Researcher: How does a small helical protein hold on to a surface where long, positively charged side chains sit among greasy ones? That is the problem posed by bacterial uL24, a protein of the large ribosomal subunit.

The target sequence is MMSARIKKGDMVEIVAGNDKGARGEVIRVARKNGKIRVAVQGANIRKKHQKQQQVAGARQNLAPGIIQFEGLMDISNVMLIDPKEDKPTRVGSRRNEKGKLESRVARRSGEALGK

The 94-residue starting minibinder is MEELAKLFEERFGVTAEELENALSFIAIVLELDEEDVKIQFKAALDVVKKHDDKKKLAKDIWIEVMRNVDPEEDPEELDPYGEDFIKRLNKLLN

The predicted pose of the binder on its target:
Amino acid sequence: MMSARIKKGDMVEIVAGNDKGARGEVIRVARKNGKIRVAVQGANIRKKHQKQQQVAGARQNLAPGIIQFEGLMDISNVMLIDPKEDKPTRVGSRRNEKGKLESRVARRSGEALGK
Amino acid sequence: MEELAKLFEERFGVTAEELENALSFIAIVLELDEEDVKIQFKAALDVVKKHDDKKKLAKDIWIEVMRNVDPEEDPEELDPYGEDFIKRLNKLLN
């Protein structure tokens, strides 16, 4: 499928789920088993306990050992923010005469987003 | 993991526990499933076997892991997690 895609670095708004309305930069796009998921800076924050290291002969209470990170969410939960309209938009493609992608575009305003 | 841990201990004096802790950071922040964790270990081992420069080791491990678990992305553009992993592993290497 020749589709414009949300990419790392894009500003997006979360449009479904617990973080609906939050905005942030896409920091990771994960593709696996035909599914696309994204991590958005500041959104879907998860905490996970990392195993504590043992210190020889002593029990240490290491700093919480909790890693806080942006959890992956389905790409359907986010929409790119149109830089001109400052509103969520679907992403379109502008292609040259040879059929190669020239730019992604914000479909709401037609504004070019780059490749 | 046993082969990777032996190489790290022999070359850098990093214990298996320290290495496991550093690598588990990757698995957590990338939400790797069991299959991808195996890919992570193989990727890291491949890098360590080829490397003679510990200054680049952490970055090359991150890049190779990302290349194998998410091949459609360009892993040479580091994200904050890649930067944090590199810092964590470099502390162990020095």

Modeller: The site is mostly strands, with some loops. All structures and binding changes here are computed, not measured in a lab.

Researcher: Take the binder swaps Phe25 to Leu and Glu77 to Asp. Phe25 rests on target Ile67, and Glu77 grazes target Lys8. Does binding get better or worse?

Modeller: Worse, most likely. No reliable pose emerges. Leucine may cover Ile67 less well than a ring, though either swap could be responsible.

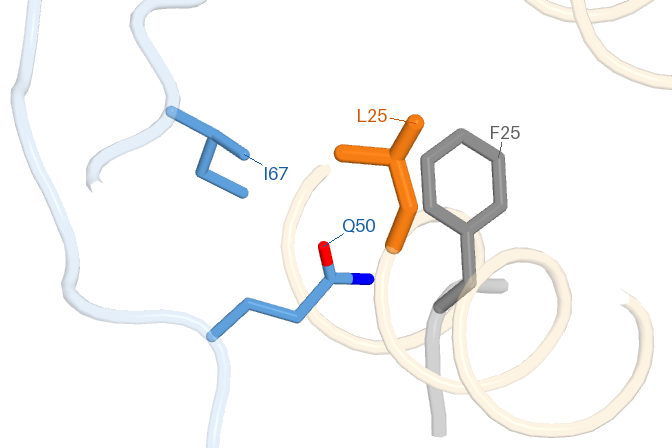
Phe25 to Leu by target Gln50 and Ile67, with the old side chain gray, the new one orange and target residues blue. Dashes in these pictures mark polar contacts in a single prediction; only those that persist from model to model count as bonds in the text.

Researcher: Predict the outcome of Leu30 to Glu with Leu78 to Tyr. Leu30 lies against target Arg28 and hydrogen-bonds to it through its backbone; Leu78 has no lasting contact.

Modeller: Complex formation is predicted to be strongly disfavoured, with no dependable pose. Glutamate seems a natural partner for arginine, but leucine's nonpolar contact may matter more.

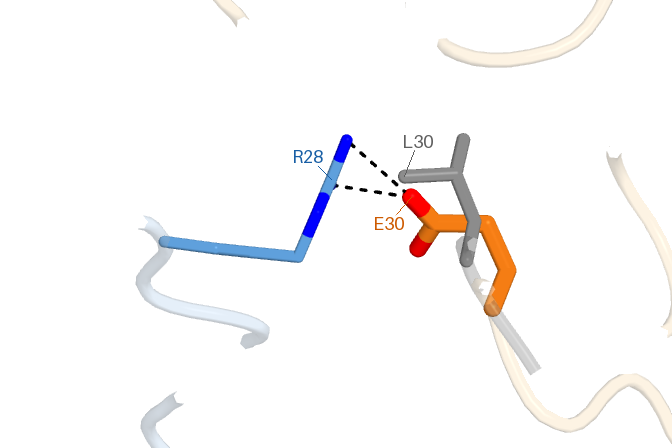
Leu30 to Glu beside target Arg28.

Researcher: Do Asn21 to Asp and Asn68 to Arg compromise binding? Asn21 hydrogen-bonds to target Gln50 and the backbone of target Lys51; Asn68 makes no stable contact.

Modeller: No, the mutant is predicted to roughly match the working design, which stays. Asp21 keeps its backbone bond to Gln50 but loses the apparently dispensable Lys51 bond. Arg68 finds no partner.

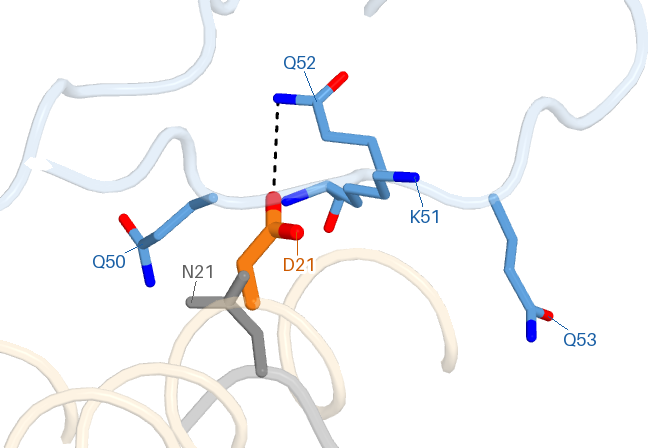
Asn21 to Asp near target Gln50, Lys51 and Gln53.

Researcher: Does Glu18 to Ser with Ile28 to Glu outperform the working design? Glu18 brushes target Gln53, while Ile28 nestles among target Lys48, Gln50, Ile67 and Phe69.

Modeller: No, it is predicted to underperform badly, without a credible pose. Burying a charge against Ile67 and Phe69 is the likelier cause.

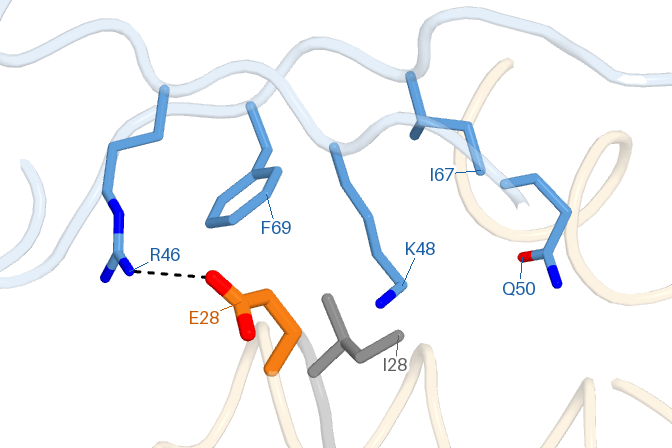
Ile28 to Glu among target Lys48, Gln50, Ile67 and Phe69.

Researcher: Would Leu78 to Lys with Tyr81 to Asp change binding? Leu78 lacks a regular partner; Tyr81 covers target Ile27 and Phe69 and hydrogen-bonds to target Glu70.

Modeller: Yes, predicted binding is far weaker, and the pose is uncertain. Aspartate would remove the ring and put negative charge near Glu70.

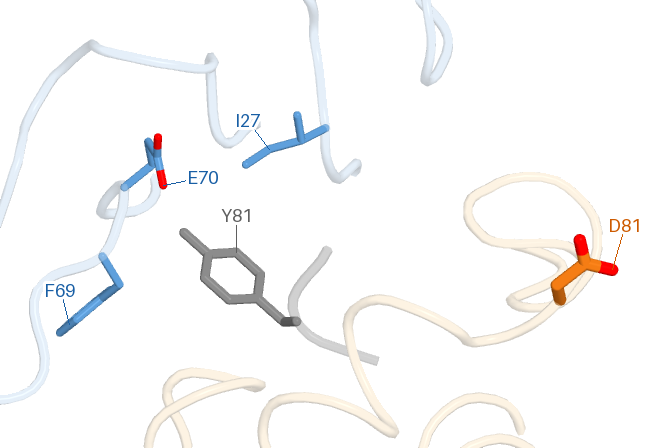
Tyr81 to Asp, overlaid on the earlier pose, with target Ile27, Phe69 and Glu70.

Researcher: Are Phe25 to Tyr and Asp70 to Asn expected to increase affinity? Phe25 contacts target Ile67, and Asp70 skims target Val29 and Ala30.

Modeller: Yes, an increase is expected, and this becomes the working design. Tyr25 stays on Ile67. Asn70 meets Ala30 and bonds to the Val29 backbone, perhaps because an amide can donate hydrogen bonds where a carboxylate cannot. Binder Asp79 gains a salt bridge to target Arg28, while binder Leu30 loses its backbone bond there.

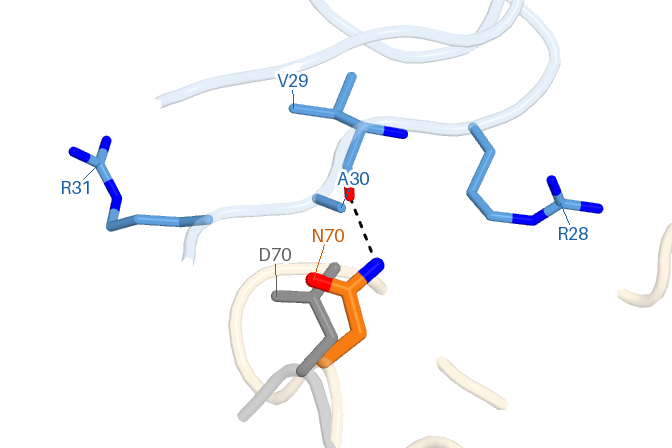
Asp70 to Asn alongside target Val29, Ala30 and Arg31.

Researcher: Is binding better or worse with Met66 to Glu and Asp79 to Asn? Met66 has no settled contact, and Asp79 holds that bridge.

Modeller: Better, most likely, so both carry forward. Glu66 takes over the bridge to target Arg28, leaving Asn79 in light contact. Binder Asn70 and Glu73 gain bonds to target Arg31, though bridges from binder Glu35 and Glu72 disappear. The acid may be better placed at 66.

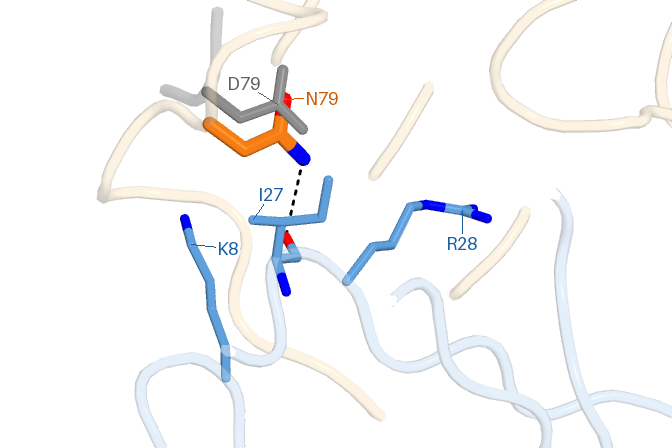
Asp79 to Asn near target Lys8, Ile27 and Arg28.

Researcher: What do Ile28 to Tyr and Leu78 to Glu do to complex formation? Ile28 sits against target Lys48, Ile67 and Phe69; the Leu78 backbone now bonds to target Lys8.

Modeller: It is predicted to be heavily disfavoured, with no trustworthy pose. Tyrosine may be too bulky where a compact nonpolar residue fits, although Glu78 could also hurt.

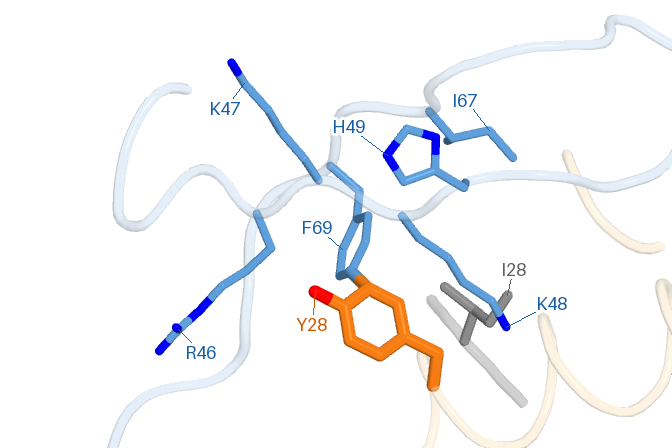
Ile28 to Tyr among target Lys48, Ile67 and Phe69.

Researcher: Do Glu31 to Asp and Asp33 to Glu compromise binding? Glu31 pairs with target Arg46, leans on target Phe69 and Leu72, and bonds to the latter's backbone. Asp33 pairs with target Lys32.

Modeller: Yes, in the prediction they do. Asp31 bridges to target Lys48 instead and loses the other contacts, while Glu33 hardly reaches Lys32. The charges are unchanged, so length probably matters.

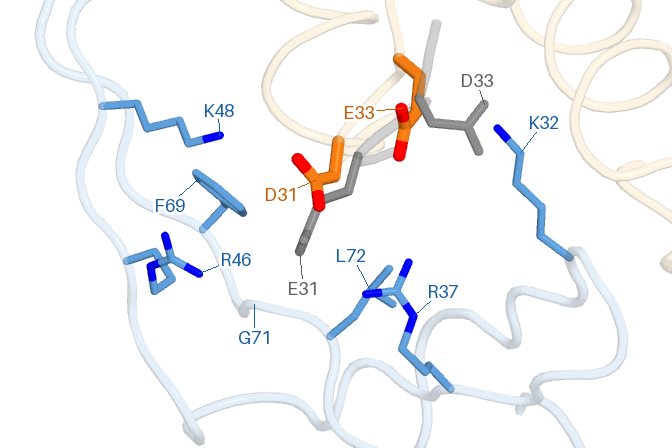
Glu31 to Asp and Asp33 to Glu, with target Lys32, Arg46, Lys48 and Leu72.

Researcher: Does Tyr25 to Met with Glu73 to Val beat the working design? Tyr25 touches target Ile67; Glu73 lies across target Val29 and Arg31, salt-bridging the arginine.

Modeller: No, it is predicted to fall far short, and no convincing pose forms. Losing the ring, the bridge or both could explain that.

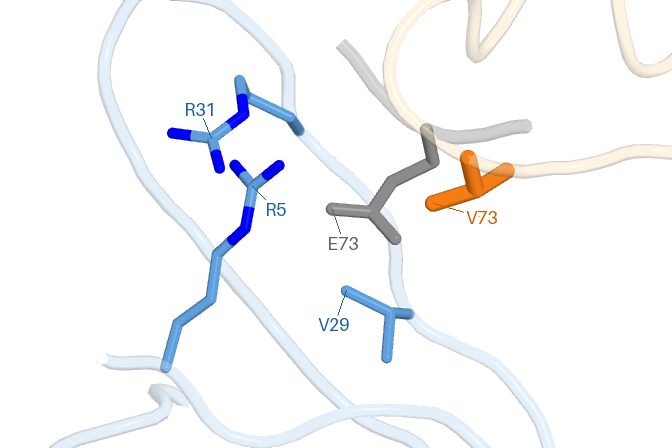
Glu73 to Val by target Val29 and Arg31.

Researcher: Would Glu73 to Arg with Leu78 to Val bind differently? The old residues engage target Val29 and Arg31, and target Lys8, respectively.

Modeller: Yes, much more weakly in the model, with the pose unresolved. Arg73 would plausibly repel Arg31 where the acid attracts it.

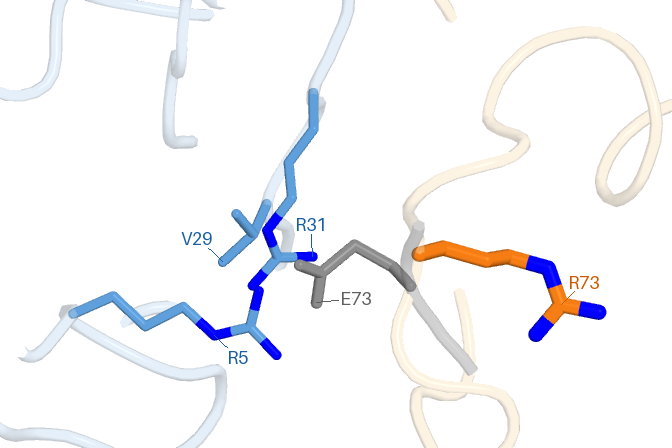
Glu73 to Arg near target Arg5, Val29 and Arg31.

Researcher: Should Pro80 to Lys with Tyr81 to Glu raise affinity? Pro80 just reaches target Ile27, and Tyr81 still contacts target Ile27, Phe69 and Glu70.

Modeller: No, a large decrease is expected, and the pose is unreliable. As with aspartate, an acid at 81 probably suits neither the greasy patch nor Glu70.

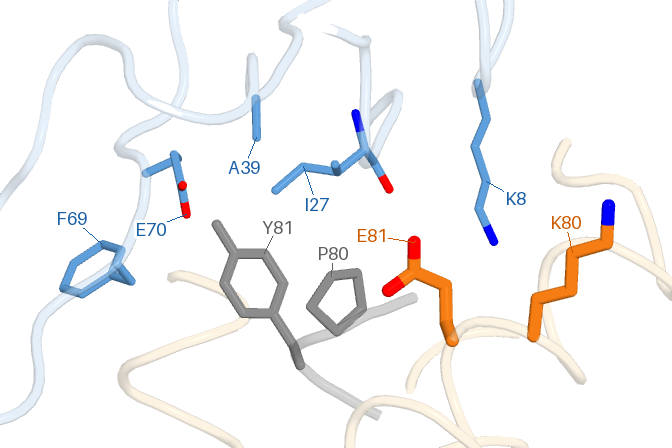
Tyr81 to Glu and Pro80 to Lys, overlaid on the earlier pose, with target Ile27, Phe69 and Glu70.

Researcher: Better or worse with Asn68 to Arg and Tyr81 to Phe? Asn68 remains unengaged, while Tyr81 has its packing and its hydrogen bonds to target Glu70.

Modeller: Better, most likely, and both enter the working design. Phe81 gives up those bonds and settles against target Ile27, Arg28, Ala39 and Glu70. Binder Glu31 gains a bridge to target Arg37. Arg68 has no steady contact, so I suspect improved ring packing, though neither swap appears alone.

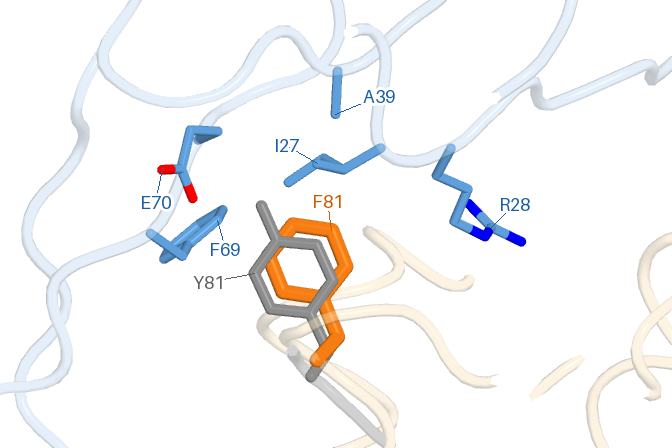
Tyr81 to Phe among target Ile27, Arg28, Ala39 and Glu70.

Researcher: Predict complex formation with Glu17 to Thr and Glu66 to Lys. Glu17 rests on target Gln53, and Glu66 pairs with target Arg28.

Modeller: It is predicted to be sharply disfavoured. Thr17 only grazes Gln53, and Lys66 has no partner. Binder Glu73 turns to Arg28 and stops packing against target Arg31. The charge reversal probably unsettles this network.

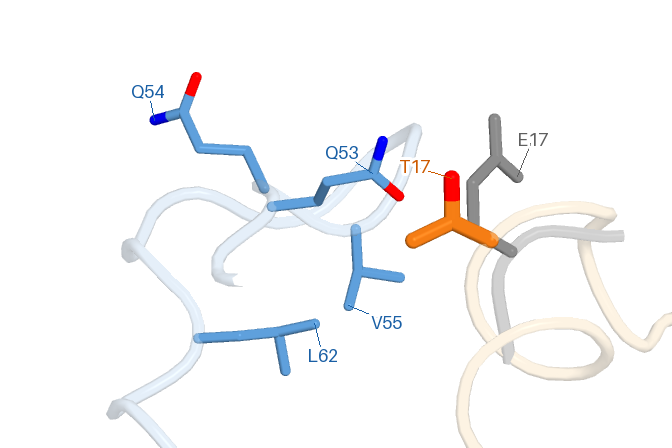
Glu17 to Thr near target Gln53, Gln54 and Val55.

Researcher: Do Glu31 to Val and Pro80 to Leu compromise binding? Glu31 engages target Arg37, Phe69 and Leu72; Pro80 now sits on target Ile27.

Modeller: Yes, a loss is predicted. Val31 keeps only its packing on Leu72, and Leu80 moves to target Gln41. Position 31 seems to need both reach and charge.

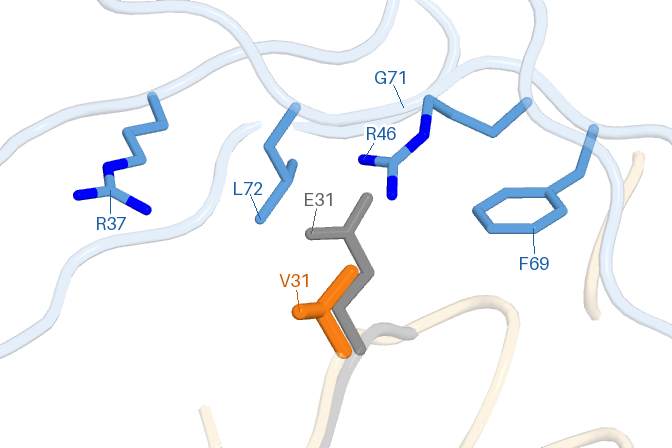
Glu31 to Val by target Arg37, Phe69 and Leu72.

Researcher: Does Tyr25 to Leu with Glu73 to Trp outperform the working design? The old residues contact target Ile67, and target Val29 and Arg31, respectively.

Modeller: No, it is predicted to do far worse. Leu25 still meets Ile67, but Trp73 makes no lasting contact, which points toward the missing acid.

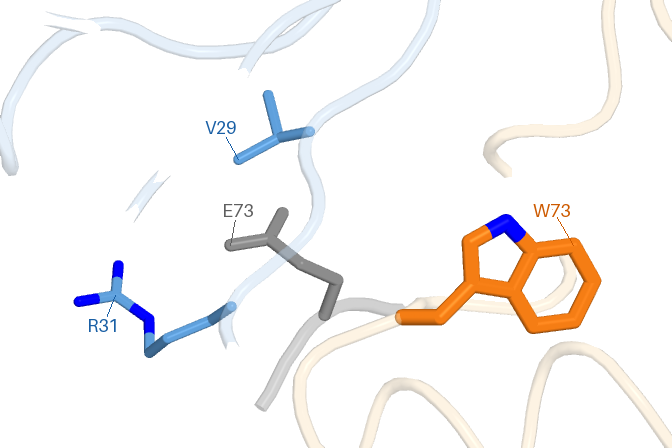
Glu73 to Trp beside target Val29 and Arg31.

Researcher: Would Glu17 to His and Arg88 to Gln alter binding? Glu17 lies on target Gln53; Arg88 brushes target Gln50 and Ile67.

Modeller: Essentially no difference is predicted, so neither is kept. His17 skims the Gln53 loop and Gln88 grazes Gln50. Both positions look peripheral.

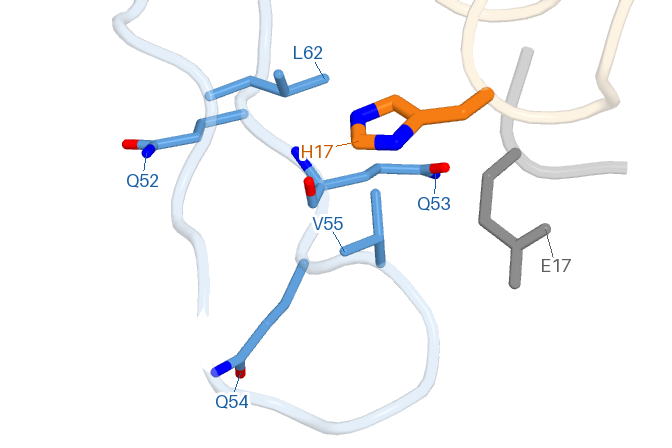
Glu17 to His near target Gln53, Gln54, Val55 and Leu62.

Researcher: Are Tyr25 to Phe and Phe81 to Ser expected to increase affinity? Tyr25 contacts target Ile67, and Phe81 the patch around target Ile27.

Modeller: No, a decrease is expected. Phe25 keeps its contact, but Ser81 only brushes target Phe69, and binder Leu78 and Asn79 lose hydrogen bonds. Serine is probably too small to anchor this region.

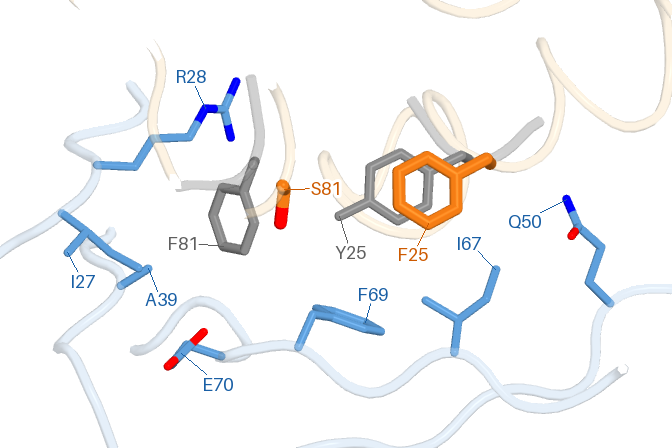
Phe81 to Ser and Tyr25 to Phe, with target Ile27, Ala39, Ile67 and Phe69.

Researcher: Which design comes out best overall?

Modeller: The one carrying Tyr25, Glu66, Arg68, Asn70, Asn79 and Phe81. It is predicted to bind far better than the start, with a confidently modelled interface.

Its sequence is MEELAKLFEERFGVTAEELENALSYIAIVLELDEEDVKIQFKAALDVVKKHDDKKKLAKDIWIEVERRVNPEEDPEELNPFGEDFIKRLNKLLN

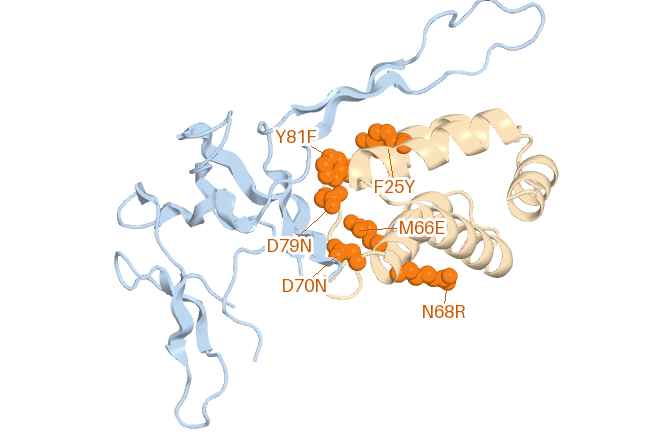
The final complex, with the target pale blue, the binder pale orange and side chains changed from the start as orange spheres.

Researcher: What does this target want from a binder?

Modeller: The predictions favour nonpolar anchors: isoleucine at binder 28 against target Ile67 and Phe69, an aromatic ring at 25 on Ile67, and phenylalanine at 81 by target Ile27. Around them they favour well-placed acids, with binder Glu31, Asp33, Glu66 and Glu73 meeting target Arg37, Lys32, Arg28 and Arg31 respectively, and an amide at 70 for the target's backbone.

They disfavour charging the anchors, enlarging 28, shrinking 81, shortening 31, and removing the acids at 66 or 73. Binder Leu30 and Leu78 also look worth keeping. Because the swaps come in pairs, each preference remains an inference.